# A nanobody against a bacterial polymerase beta nucleotidyltransferase domain-containing protein

The target is a bacterial polymerase beta nucleotidyltransferase domain-containing protein.

Target sequence: MNKIIYLISTHINIFELFTEVYIFGSIVKNSEFPNDIDLLLVYEEYTKEIENEKNIIDEFLATLFKLEIDITLLSEKELMQTNFLEKISFNYQKLK

Starting nanobody, numbered sequentially along the chain: QVQLQESGGGLVQAGGSLRLSCAASGSISNAYRVGWYRQAPGKQRELVAAIFSEVLIAYANSVKGRFTISRDNAANTVYLQMNSLKPEDTAVYYCNVVLSIGPRRLAYYWGQGTQVTVSS

The two are predicted to dock like this:
Amino acid sequence: MNKIIYLISTHINIFELFTEVYIFGSIVKNSEFPNDIDLLLVYEEYTKEIENEKNIIDEFLATLFKLEIDITLLSEKELMQTNFLEKISFNYQKLK
Amino acid sequence: QVQLQESGGGLVQAGGSLRLSCAASGSISNAYRVGWYRQAPGKQRELVAAIFSEVLIAYANSVKGRFTISRDNAANTVYLQMNSLKPEDTAVYYCNVVLSIGPRRLAYYWGQGTQVTVSS
Repeated sequence: MNKIIYLISTHINIFELFTEVYIFGSIVKNSEFPNDIDLLLVYEEYTKEIENEKNIIDEFLATLFKLEIDITLLSEKELMQTNFLEKISFNYQKLK
Repeated sequence: QVQLQESGGGLVQAGGSLRLSCAASGSISNAYRVGWYRQAPGKQRELVAAIFSEVLIAYANSVKGRFTISRDNAANTVYLQMNSLKPEDTAVYYCNVVLSIGPRRLAYYWGQGTQVTVSS
């Protein structure tokens, strides 16, 4: 298991406000030293707190790993409607 | 409800030190997150340091190696030790406590802030 994925998974509570969390991109494709961390955070209903928590998580992870953090936010409805997971060829790991 | 009161701010010369304290009116031992933020005039509030858990602590890059966040759960108090202060650290510093109040529900509590002014 990738060390970054393991560390994020053991601290999954930092995503309390989100219903689902996915990691994808180069880190999932067996990159030992990825250039960035790609996350999909899924929420049920939009609130100002969703955007605020996304920004805090972004800053925290960027500080912790010293990597560029790319966060995509989707509602559960948008996740289904956009077929996002299919568009990334199911190259992801679901963390939550 | 949790009420937060910051103290320890003031005027200090560059290179000096300050220790901020944040007294909470209730238990913070099971807080989802405790932290310190700051806001300089005309700027957005920014994270300084946060404790997500006993072992998961983050710092803004601008303060790493100079500031240390800690907490004393028995005293319901969060601390920020600020060393090697620079004029750009001048801001109002806010204590923040976040509690999980159910699945996917967070409650956010903020202090009123304490002014830190670093003169050159």

Every structure and outcome here is a model's prediction, not a laboratory measurement.

## Ala31Leu and Arg104Gly

The mutant carrying Ala31Leu and Arg104Gly is a poorer predicted binder than the starting nanobody, which remains the current lead. Position 31, in CDR1, makes no lasting contact as either residue. In CDR3, Arg104 lies against the target's Leu17 and Thr19 while its backbone donates a hydrogen bond to Glu16. Glycine keeps the bond but has no side chain to cover that surface, a likely source of the loss.

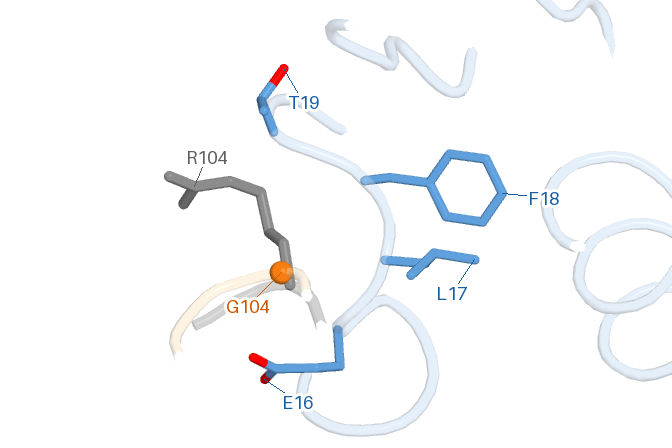
Arg104Gly beside target Glu16, Leu17, Phe18 and Thr19, with the old side chain in gray, the new in orange and target residues in blue. Throughout, dashed lines are the polar contacts of just the one model drawn; only those that persist from model to model count as bonds in the text.

## Ser100Lys and Arg104Leu

With Ser100Lys and Arg104Leu, the modelled interface improves, and this mutant becomes the current lead. Ser100 in CDR3 only grazes the target's Glu16, whereas lysine lies along it and forms a salt bridge. Leu104 preserves the backbone hydrogen bond and the contacts with target Leu17 and Thr19, so these need no positive charge. The new ion pair is a plausible benefit, though neither substitution is tested alone.

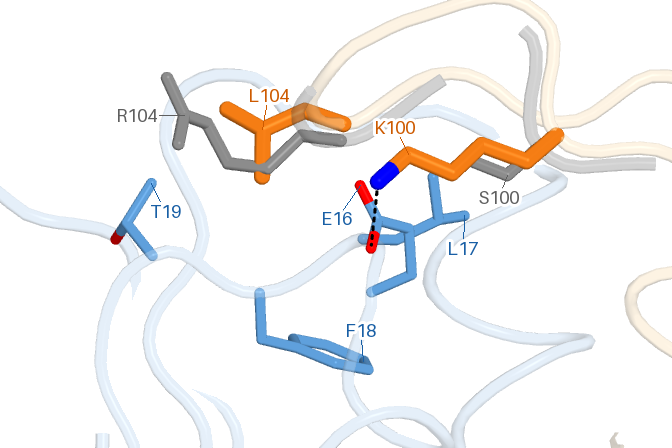
Ser100Lys and Arg104Leu with target Glu16, Leu17, Phe18 and Thr19.

## Lys100His and Leu104Phe

Lys100His with Leu104Phe is strongly disfavored by the calculation and is discarded. Histidine, shorter and mostly uncharged, still touches the target's Glu16 but forms no salt bridge. Phe104 rests on target Phe18 and Thr19, giving up Leu17 and the backbone bond to Glu16. The nanobody's Tyr32 also loses its bond to the Glu16 backbone, so the network around this glutamate appears to unravel.

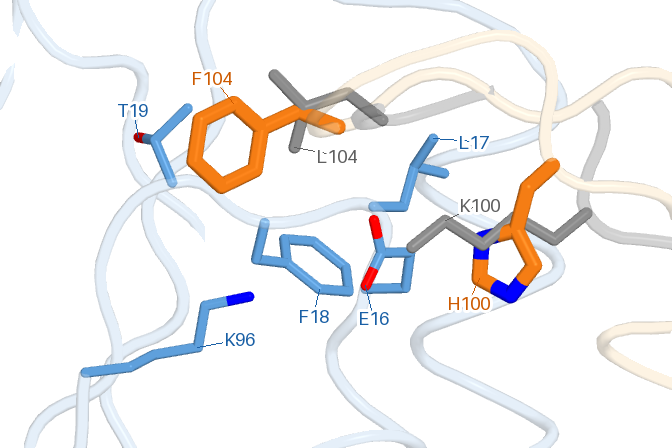
Lys100His and Leu104Phe near target Glu16, Leu17, Phe18, Thr19 and Lys96.

## Ser53Asn and Arg105Gly

The combination of Ser53Asn and Arg105Gly is predicted to bind far worse, and the current lead stands. Ser53 in CDR2 hydrogen-bonds to the target's Asn13, while Arg105 in CDR3 only skims Leu17. The mutant cannot be placed reliably on the target, so there are no new contacts to interpret. Asparagine may fit poorly, or glycine may loosen CDR3, but the cause is unresolved.

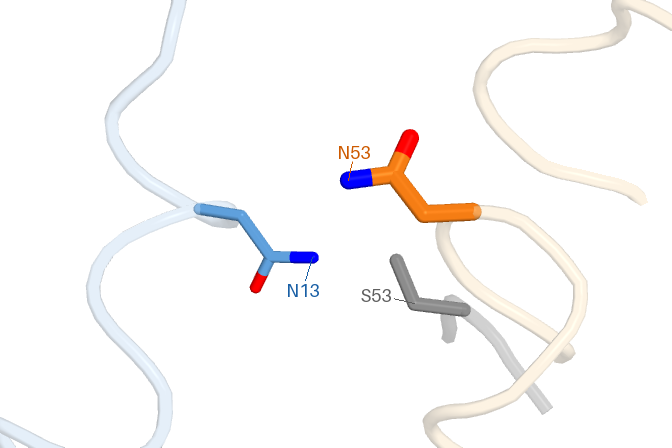
Ser53Asn beside target Asn13.

## Val34Met and Phe52Met

Val34Met together with Phe52Met gives a better predicted binder, and both are carried forward. Position 34 in CDR1 stays out of steady contact. In CDR2, Phe52 touches the target's Asn13 and Ile14, whereas Met52 spans Ile14 and Phe60, on separate helices. A flexible nonpolar chain may suit this junction better than a rigid ring. The nanobody's Ala58 also gains contact with target Glu59, although its Tyr32 no longer lies against Ile14.

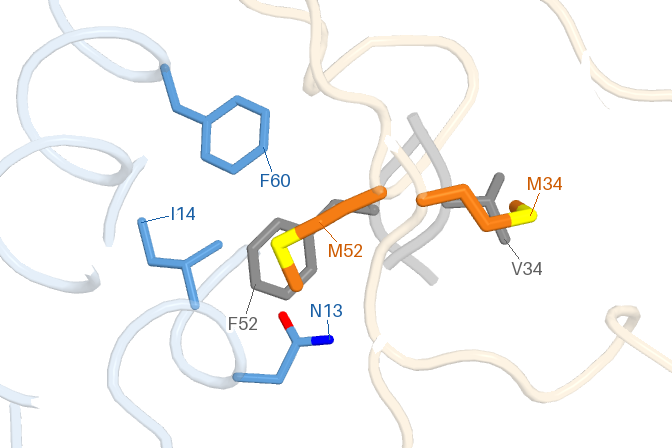
Val34Met and Phe52Met with target Asn13, Ile14 and Phe60.

## Ile57Asn and Lys100Tyr

The modelled interface deteriorates sharply with Ile57Asn and Lys100Tyr, so neither is kept. Ile57 in CDR2 has only glancing contact with the target's Phe60 and Thr63, and asparagine has none that persists. Tyr100 touches target Glu16 but, like histidine, forms no salt bridge. The nanobody's Arg33 and Ala50 also leave Phe60, and Met52 leaves Ile14, so the cost may be both electrostatic and hydrophobic.

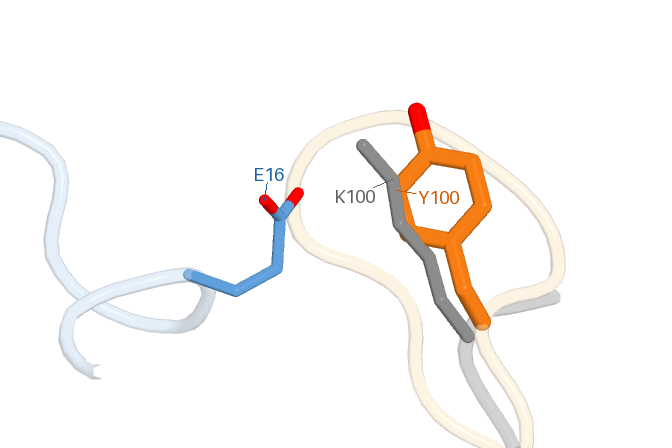
Lys100Tyr beside target Glu16.

## Ile51Arg and Leu106Met

The calculation disfavors Ile51Arg with Leu106Met, leaving the current lead in place. Position 51 in CDR2 is marginal to the target's Phe60 before and after. In CDR3, Leu106 touches target Glu16, Leu17 and Glu53, and methionine misses Glu53. The nanobody's Tyr32 and Leu104 both lose their hydrogen bonds to Glu16, which suggests a subtly altered seating against this target loop.

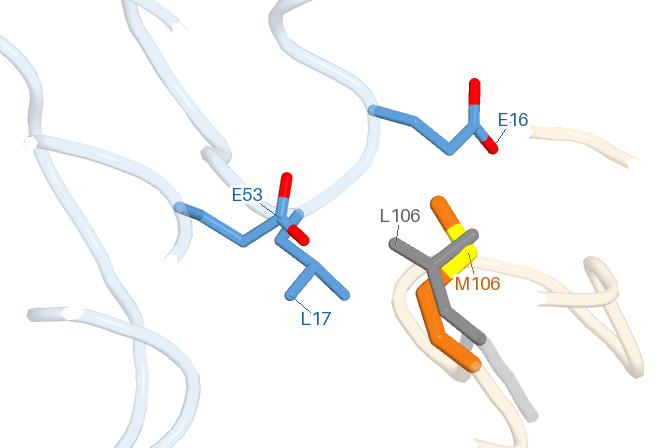
Leu106Met with target Glu16, Leu17 and Glu53.

## Ile51Pro and Leu106Phe

Ile51Pro paired with Leu106Phe makes a much poorer predicted binder and is dropped. Phe106 retains leucine's target partners, and Pro51 remains peripheral, yet the whole nanobody shifts. Its framework residue Leu47 moves onto the target's Glu59 and Phe60, while Arg33 loses Phe60 and Leu56 loses both His11 and Phe60. Proline may distort the strand entering CDR2, or the larger ring may displace CDR3.

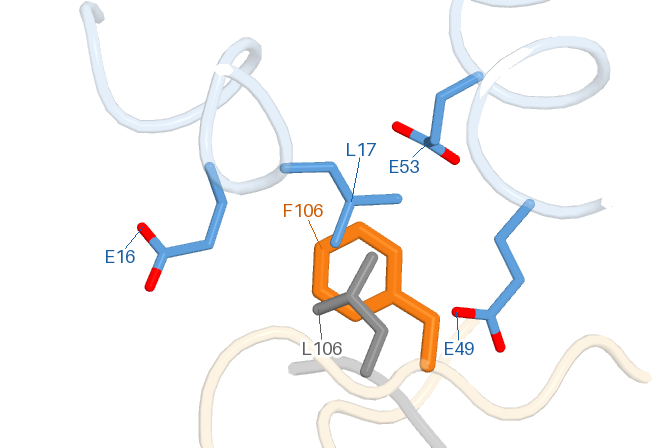
Leu106Phe among target Glu16, Leu17, Glu49 and Glu53.

## Tyr32His and Ile57Pro

Predicted binding is far worse with Tyr32His and Ile57Pro, and the current lead is retained. Tyr32 in CDR1 hydrogen-bonds to the target backbone at Asn13, Ile14 and Glu16, where a helix gives way to a loop. The shorter histidine touches Glu16 but makes none of these bonds. Pro57 only brushes target Thr63, and the nanobody's Arg33 and Ala50 come away from Phe60. Lost hydrogen bonds and a constrained CDR2 backbone could both contribute.

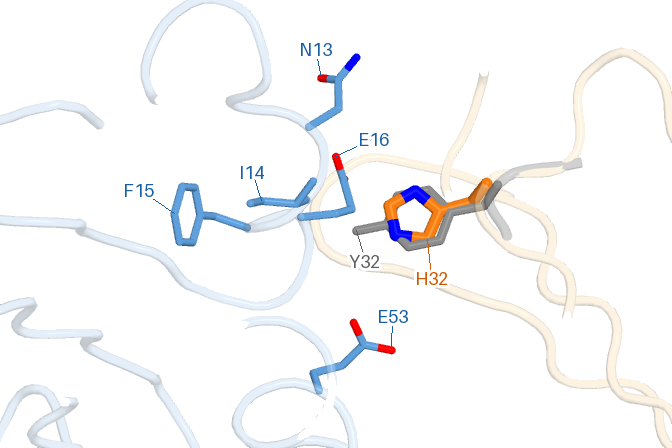
Tyr32His with target Asn13, Ile14, Phe15, Glu16 and Glu53.

## Met52Phe and Leu104Gly

The mutant with Met52Phe and Leu104Gly is predicted to bind worse and is set aside. The restored Phe52 touches the target's Ile14 and Ile56 but not Phe60, which also loses the nanobody's Arg33 and Ala50. Gly104 again keeps the backbone bond to target Glu16 while uncovering Leu17 and Thr19. Reduced packing at both sites is a reasonable explanation.

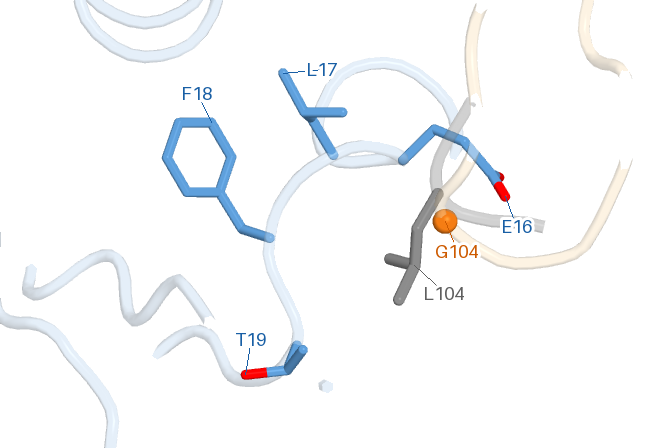
Leu104Gly beside target Glu16, Leu17, Phe18 and Thr19.

## Leu104Tyr and Arg105Tyr

Leu104Tyr and Arg105Tyr cause the modelled interface to deteriorate, and neither is adopted. Tyr104 keeps the backbone bond to the target's Glu16 and the contacts with Leu17 and Thr19, and reaches Phe18 as well. Tyr105, like the arginine before it, stays at the fringe near target Leu17. These contacts do not explain the decline.

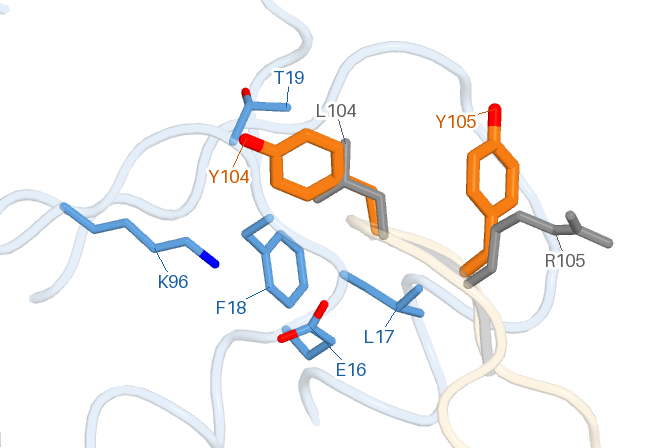
Leu104Tyr and Arg105Tyr near target Glu16, Leu17, Phe18, Thr19 and Lys96.

## Leu56Asp and Leu106Phe

The calculation heavily disfavors Leu56Asp with Leu106Phe, so the current lead is unchanged. Leu56 in CDR2 lies against the target's His11 and Phe60. Aspartate hydrogen-bonds to His11 but puts a charge beside the nonpolar Phe60, probably at a cost in desolvation. Phe106 misses target Glu53, and the nanobody's Tyr32 loses its bond to the Glu16 backbone. Both mutants containing Phe106 fare badly, though each has another suspect substitution.

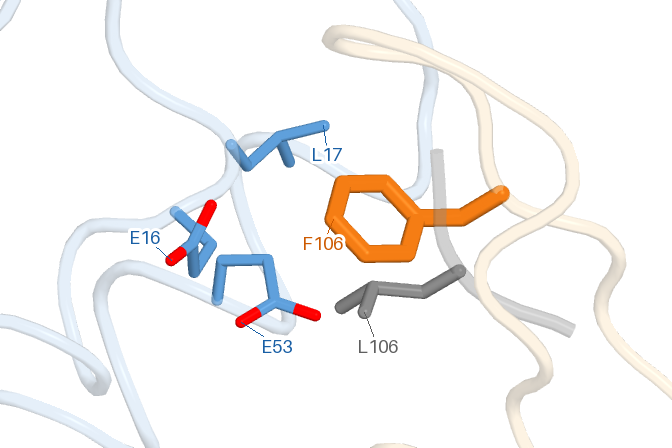
Leu106Phe beside target Glu16, Leu17 and Glu53.

## Met52Asn and Lys100Arg

Met52Asn with Lys100Arg leaves predicted binding about the same, and the current lead stays. Arginine preserves the salt bridge with the target's Glu16, consistent with charge being the useful feature at position 100. Asn52 keeps target Phe60 but loses Ile14. Meanwhile, the nanobody's Tyr32 picks up Ile14 and its Glu54 hydrogen-bonds to His11, which may compensate.

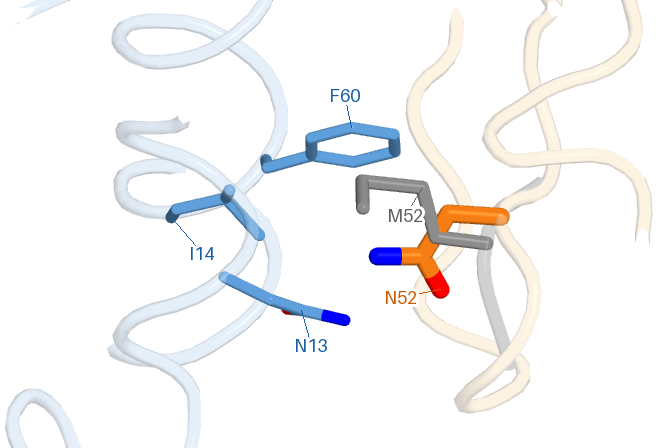
Met52Asn with target Asn13, Ile14 and Phe60.

## Ala31Leu and Ile101Leu

The calculation favors Ala31Leu with Ile101Leu, making this mutant the current lead. Neither position, in CDR1 and CDR3 respectively, contacts the target steadily before or after. Elsewhere, the nanobody's framework Tyr37 gains a hydrogen bond to target Asn52 and Leu56 reaches Ile14, while Leu106 loses Glu53. The effect is presumably indirect, perhaps through loop shape. Ala31Leu was also in the disfavored first mutant, a reminder that a pair's outcome does not judge each member.

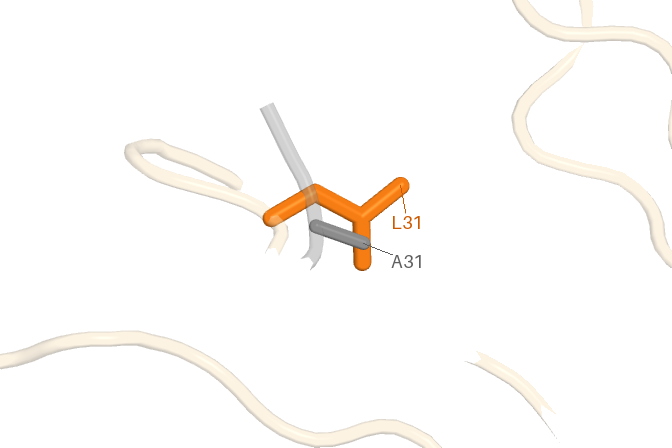
Ala31Leu, with no target residue close enough to be drawn.

## Leu104Asn and Tyr108Ile

Leu104Asn combined with Tyr108Ile is a poorer predicted binder and is not carried forward. Asn104 adds hydrogen bonds to the target backbone at Glu16 and Phe18, but gives up leucine's packing against Leu17 and Phe18. At the end of CDR3, Ile108 still touches target Glu49 but lacks the hydroxyl that bonds to Glu53. The new polar contacts apparently fail to repay these losses, perhaps because they merely replace bonds to water.

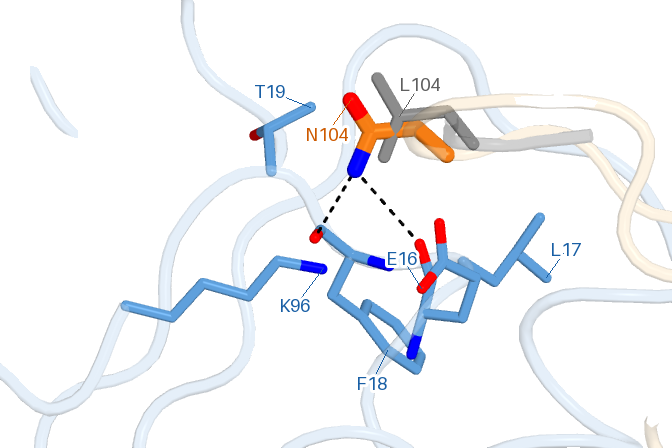
Leu104Asn near target Glu16, Leu17, Phe18, Thr19 and Lys96.

## Leu56Trp and Ile57Leu

The modelled interface is essentially no better or worse with Leu56Trp and Ile57Leu, so the current lead holds. Trp56 keeps the target's His11, Ile14 and Phe60, extends to Leu61 and Leu64, and hydrogen-bonds to Asn13 and the His11 backbone. Position 57 remains peripheral. However, the nanobody's Tyr37 loses its bond to target Asn52, and its Lys64 loses a salt bridge with Glu59. These framework losses may cancel the larger footprint.

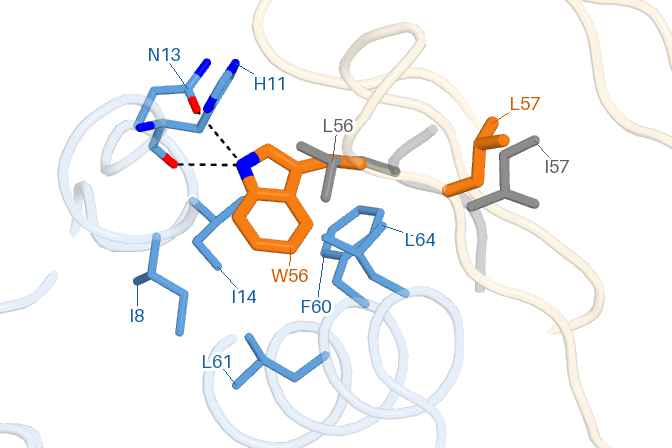
Leu56Trp and Ile57Leu with target Ile8, His11, Asn13, Ile14, Phe60, Leu61 and Leu64.

## Tyr32Leu and Arg33Leu

With Tyr32Leu and Arg33Leu, the nanobody is predicted to bind much worse, and the pair is rejected. Leu32 touches the target's Asn13, but its side chain cannot make tyrosine's hydrogen bonds. Arg33 in CDR1 forms a salt bridge with target Glu53 and lies across Ile56 and Phe60, whereas leucine retains only Phe60. The nanobody shifts and leans on Leu47, suggesting that the polar groups of CDR1 help set its orientation.

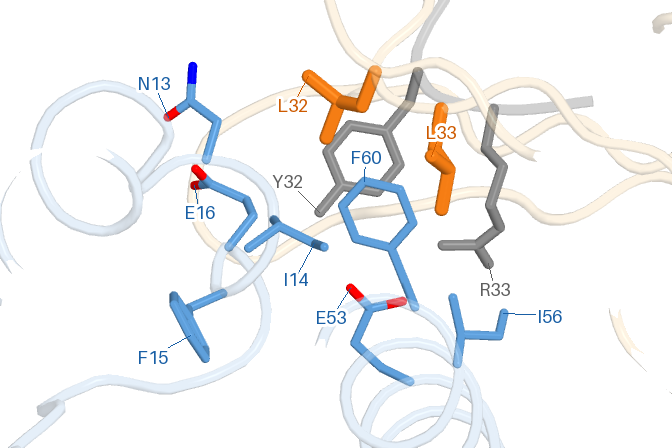
Tyr32Leu and Arg33Leu with target Asn13, Ile14, Phe15, Glu16, Glu53, Ile56 and Phe60.

## Arg33Asn and Ala58Ile

A large deterioration of the modelled interface follows Arg33Asn and Ala58Ile, and neither is retained. Short, neutral Asn33 scarcely reaches the target's Glu53 and Ile56, forfeiting the salt bridge and the Phe60 contact. Ile58 in CDR2 meets target Glu59 and Phe60 as alanine does, but the nanobody's Met52 leaves Asn13 and Phe60, and Leu56 leaves His11. Removing the arginine is a likely cause, although added bulk at position 58 may also push CDR2 away.

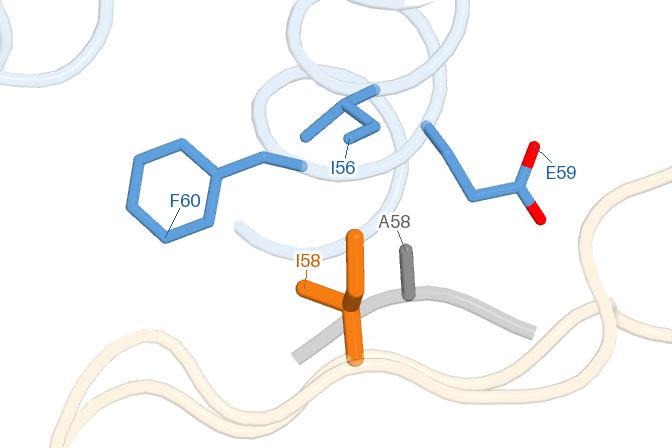
Ala58Ile beside target Ile56, Glu59 and Phe60.

## Tyr32Ser and Leu56Phe

Tyr32Ser with Leu56Phe is a roughly equal predicted binder and does not replace the current lead. Ser32 loses tyrosine's hydrogen bonds and only grazes the target's Asn13. Phe56 keeps target His11 and Phe60 and exchanges Ile14 for Leu7 and Leu64. As with Trp56, the nanobody's Leu47 gains target Ile56 and Glu59, while its Tyr37 and Lys64 lose their polar links. New packing may offset the losses, so Tyr32 is not indispensable in every setting.

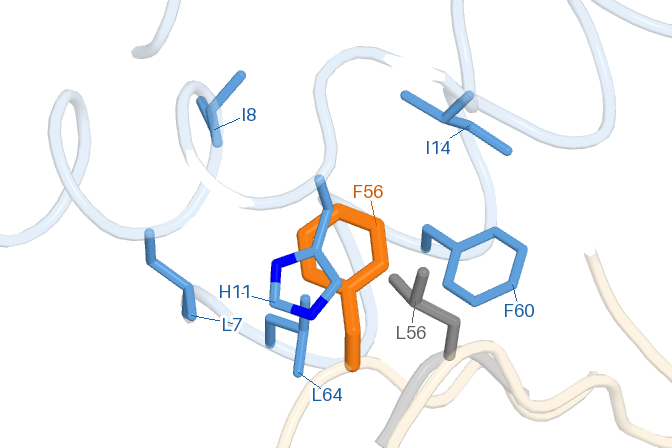
Leu56Phe among target Leu7, Ile8, His11, Ile14, Phe60 and Leu64.

## The final design

The best design overall carries Ala31Leu, Val34Met, Phe52Met, Ser100Lys, Ile101Leu and Arg104Leu. It is predicted to bind far better than the starting nanobody, with a confidently modelled interface.

Final sequence: QVQLQESGGGLVQAGGSLRLSCAASGSISNLYRMGWYRQAPGKQRELVAAIMSEVLIAYANSVKGRFTISRDNAANTVYLQMNSLKPEDTAVYYCNVVLKLGPLRLAYYWGQGTQVTVSS

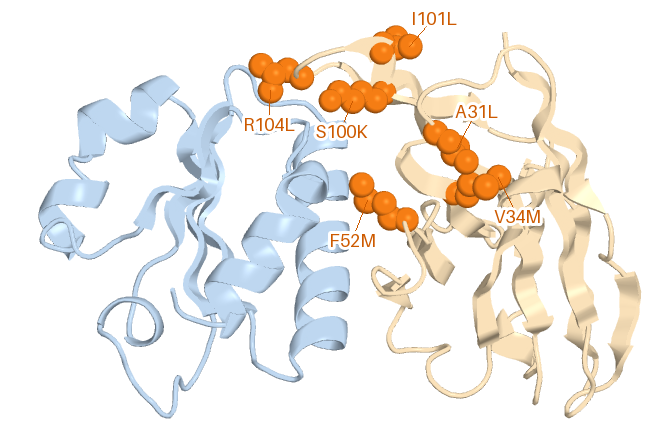
The final complex, with the target in pale blue, the nanobody in pale orange and side chains that differ from the start as orange spheres.

## What this target wants from a binder

The predictions favor long, positively charged side chains opposite the target's glutamates: lysine or arginine at nanobody position 100 for Glu16, and arginine at position 33 for Glu53. Around the target loop from Glu16 into Thr19, they favor leucines at positions 104 and 106, with the backbone of 104 bonded to Glu16. Tyr32 secures the neighboring target backbone, and its replacement is tolerated only in the mutant that also carries Phe56.

The target's Ile14 and Phe60 form a hydrophobic patch best served in these models by the nanobody's Met52 and Leu56, with Ala50 and Ala58 close against Phe60. Aromatic residues fit at position 56 without net gain, and asparagine is tolerated at 52 alongside Arg100. At the rim, the nanobody's Tyr37, Lys64 and Tyr108 make polar links to target Asn52, Glu59 and Glu53, respectively.

The calculation disfavors mutants that remove the charge at position 33 or 100, put an acid at 56, introduce proline into CDR2, or replace the leucine at 104 or 106. Because substitutions come in pairs, these preferences are inferences. Overall, the predictions favor matched charges around snug nonpolar packing, and extra contacts at one position bring no assured gain.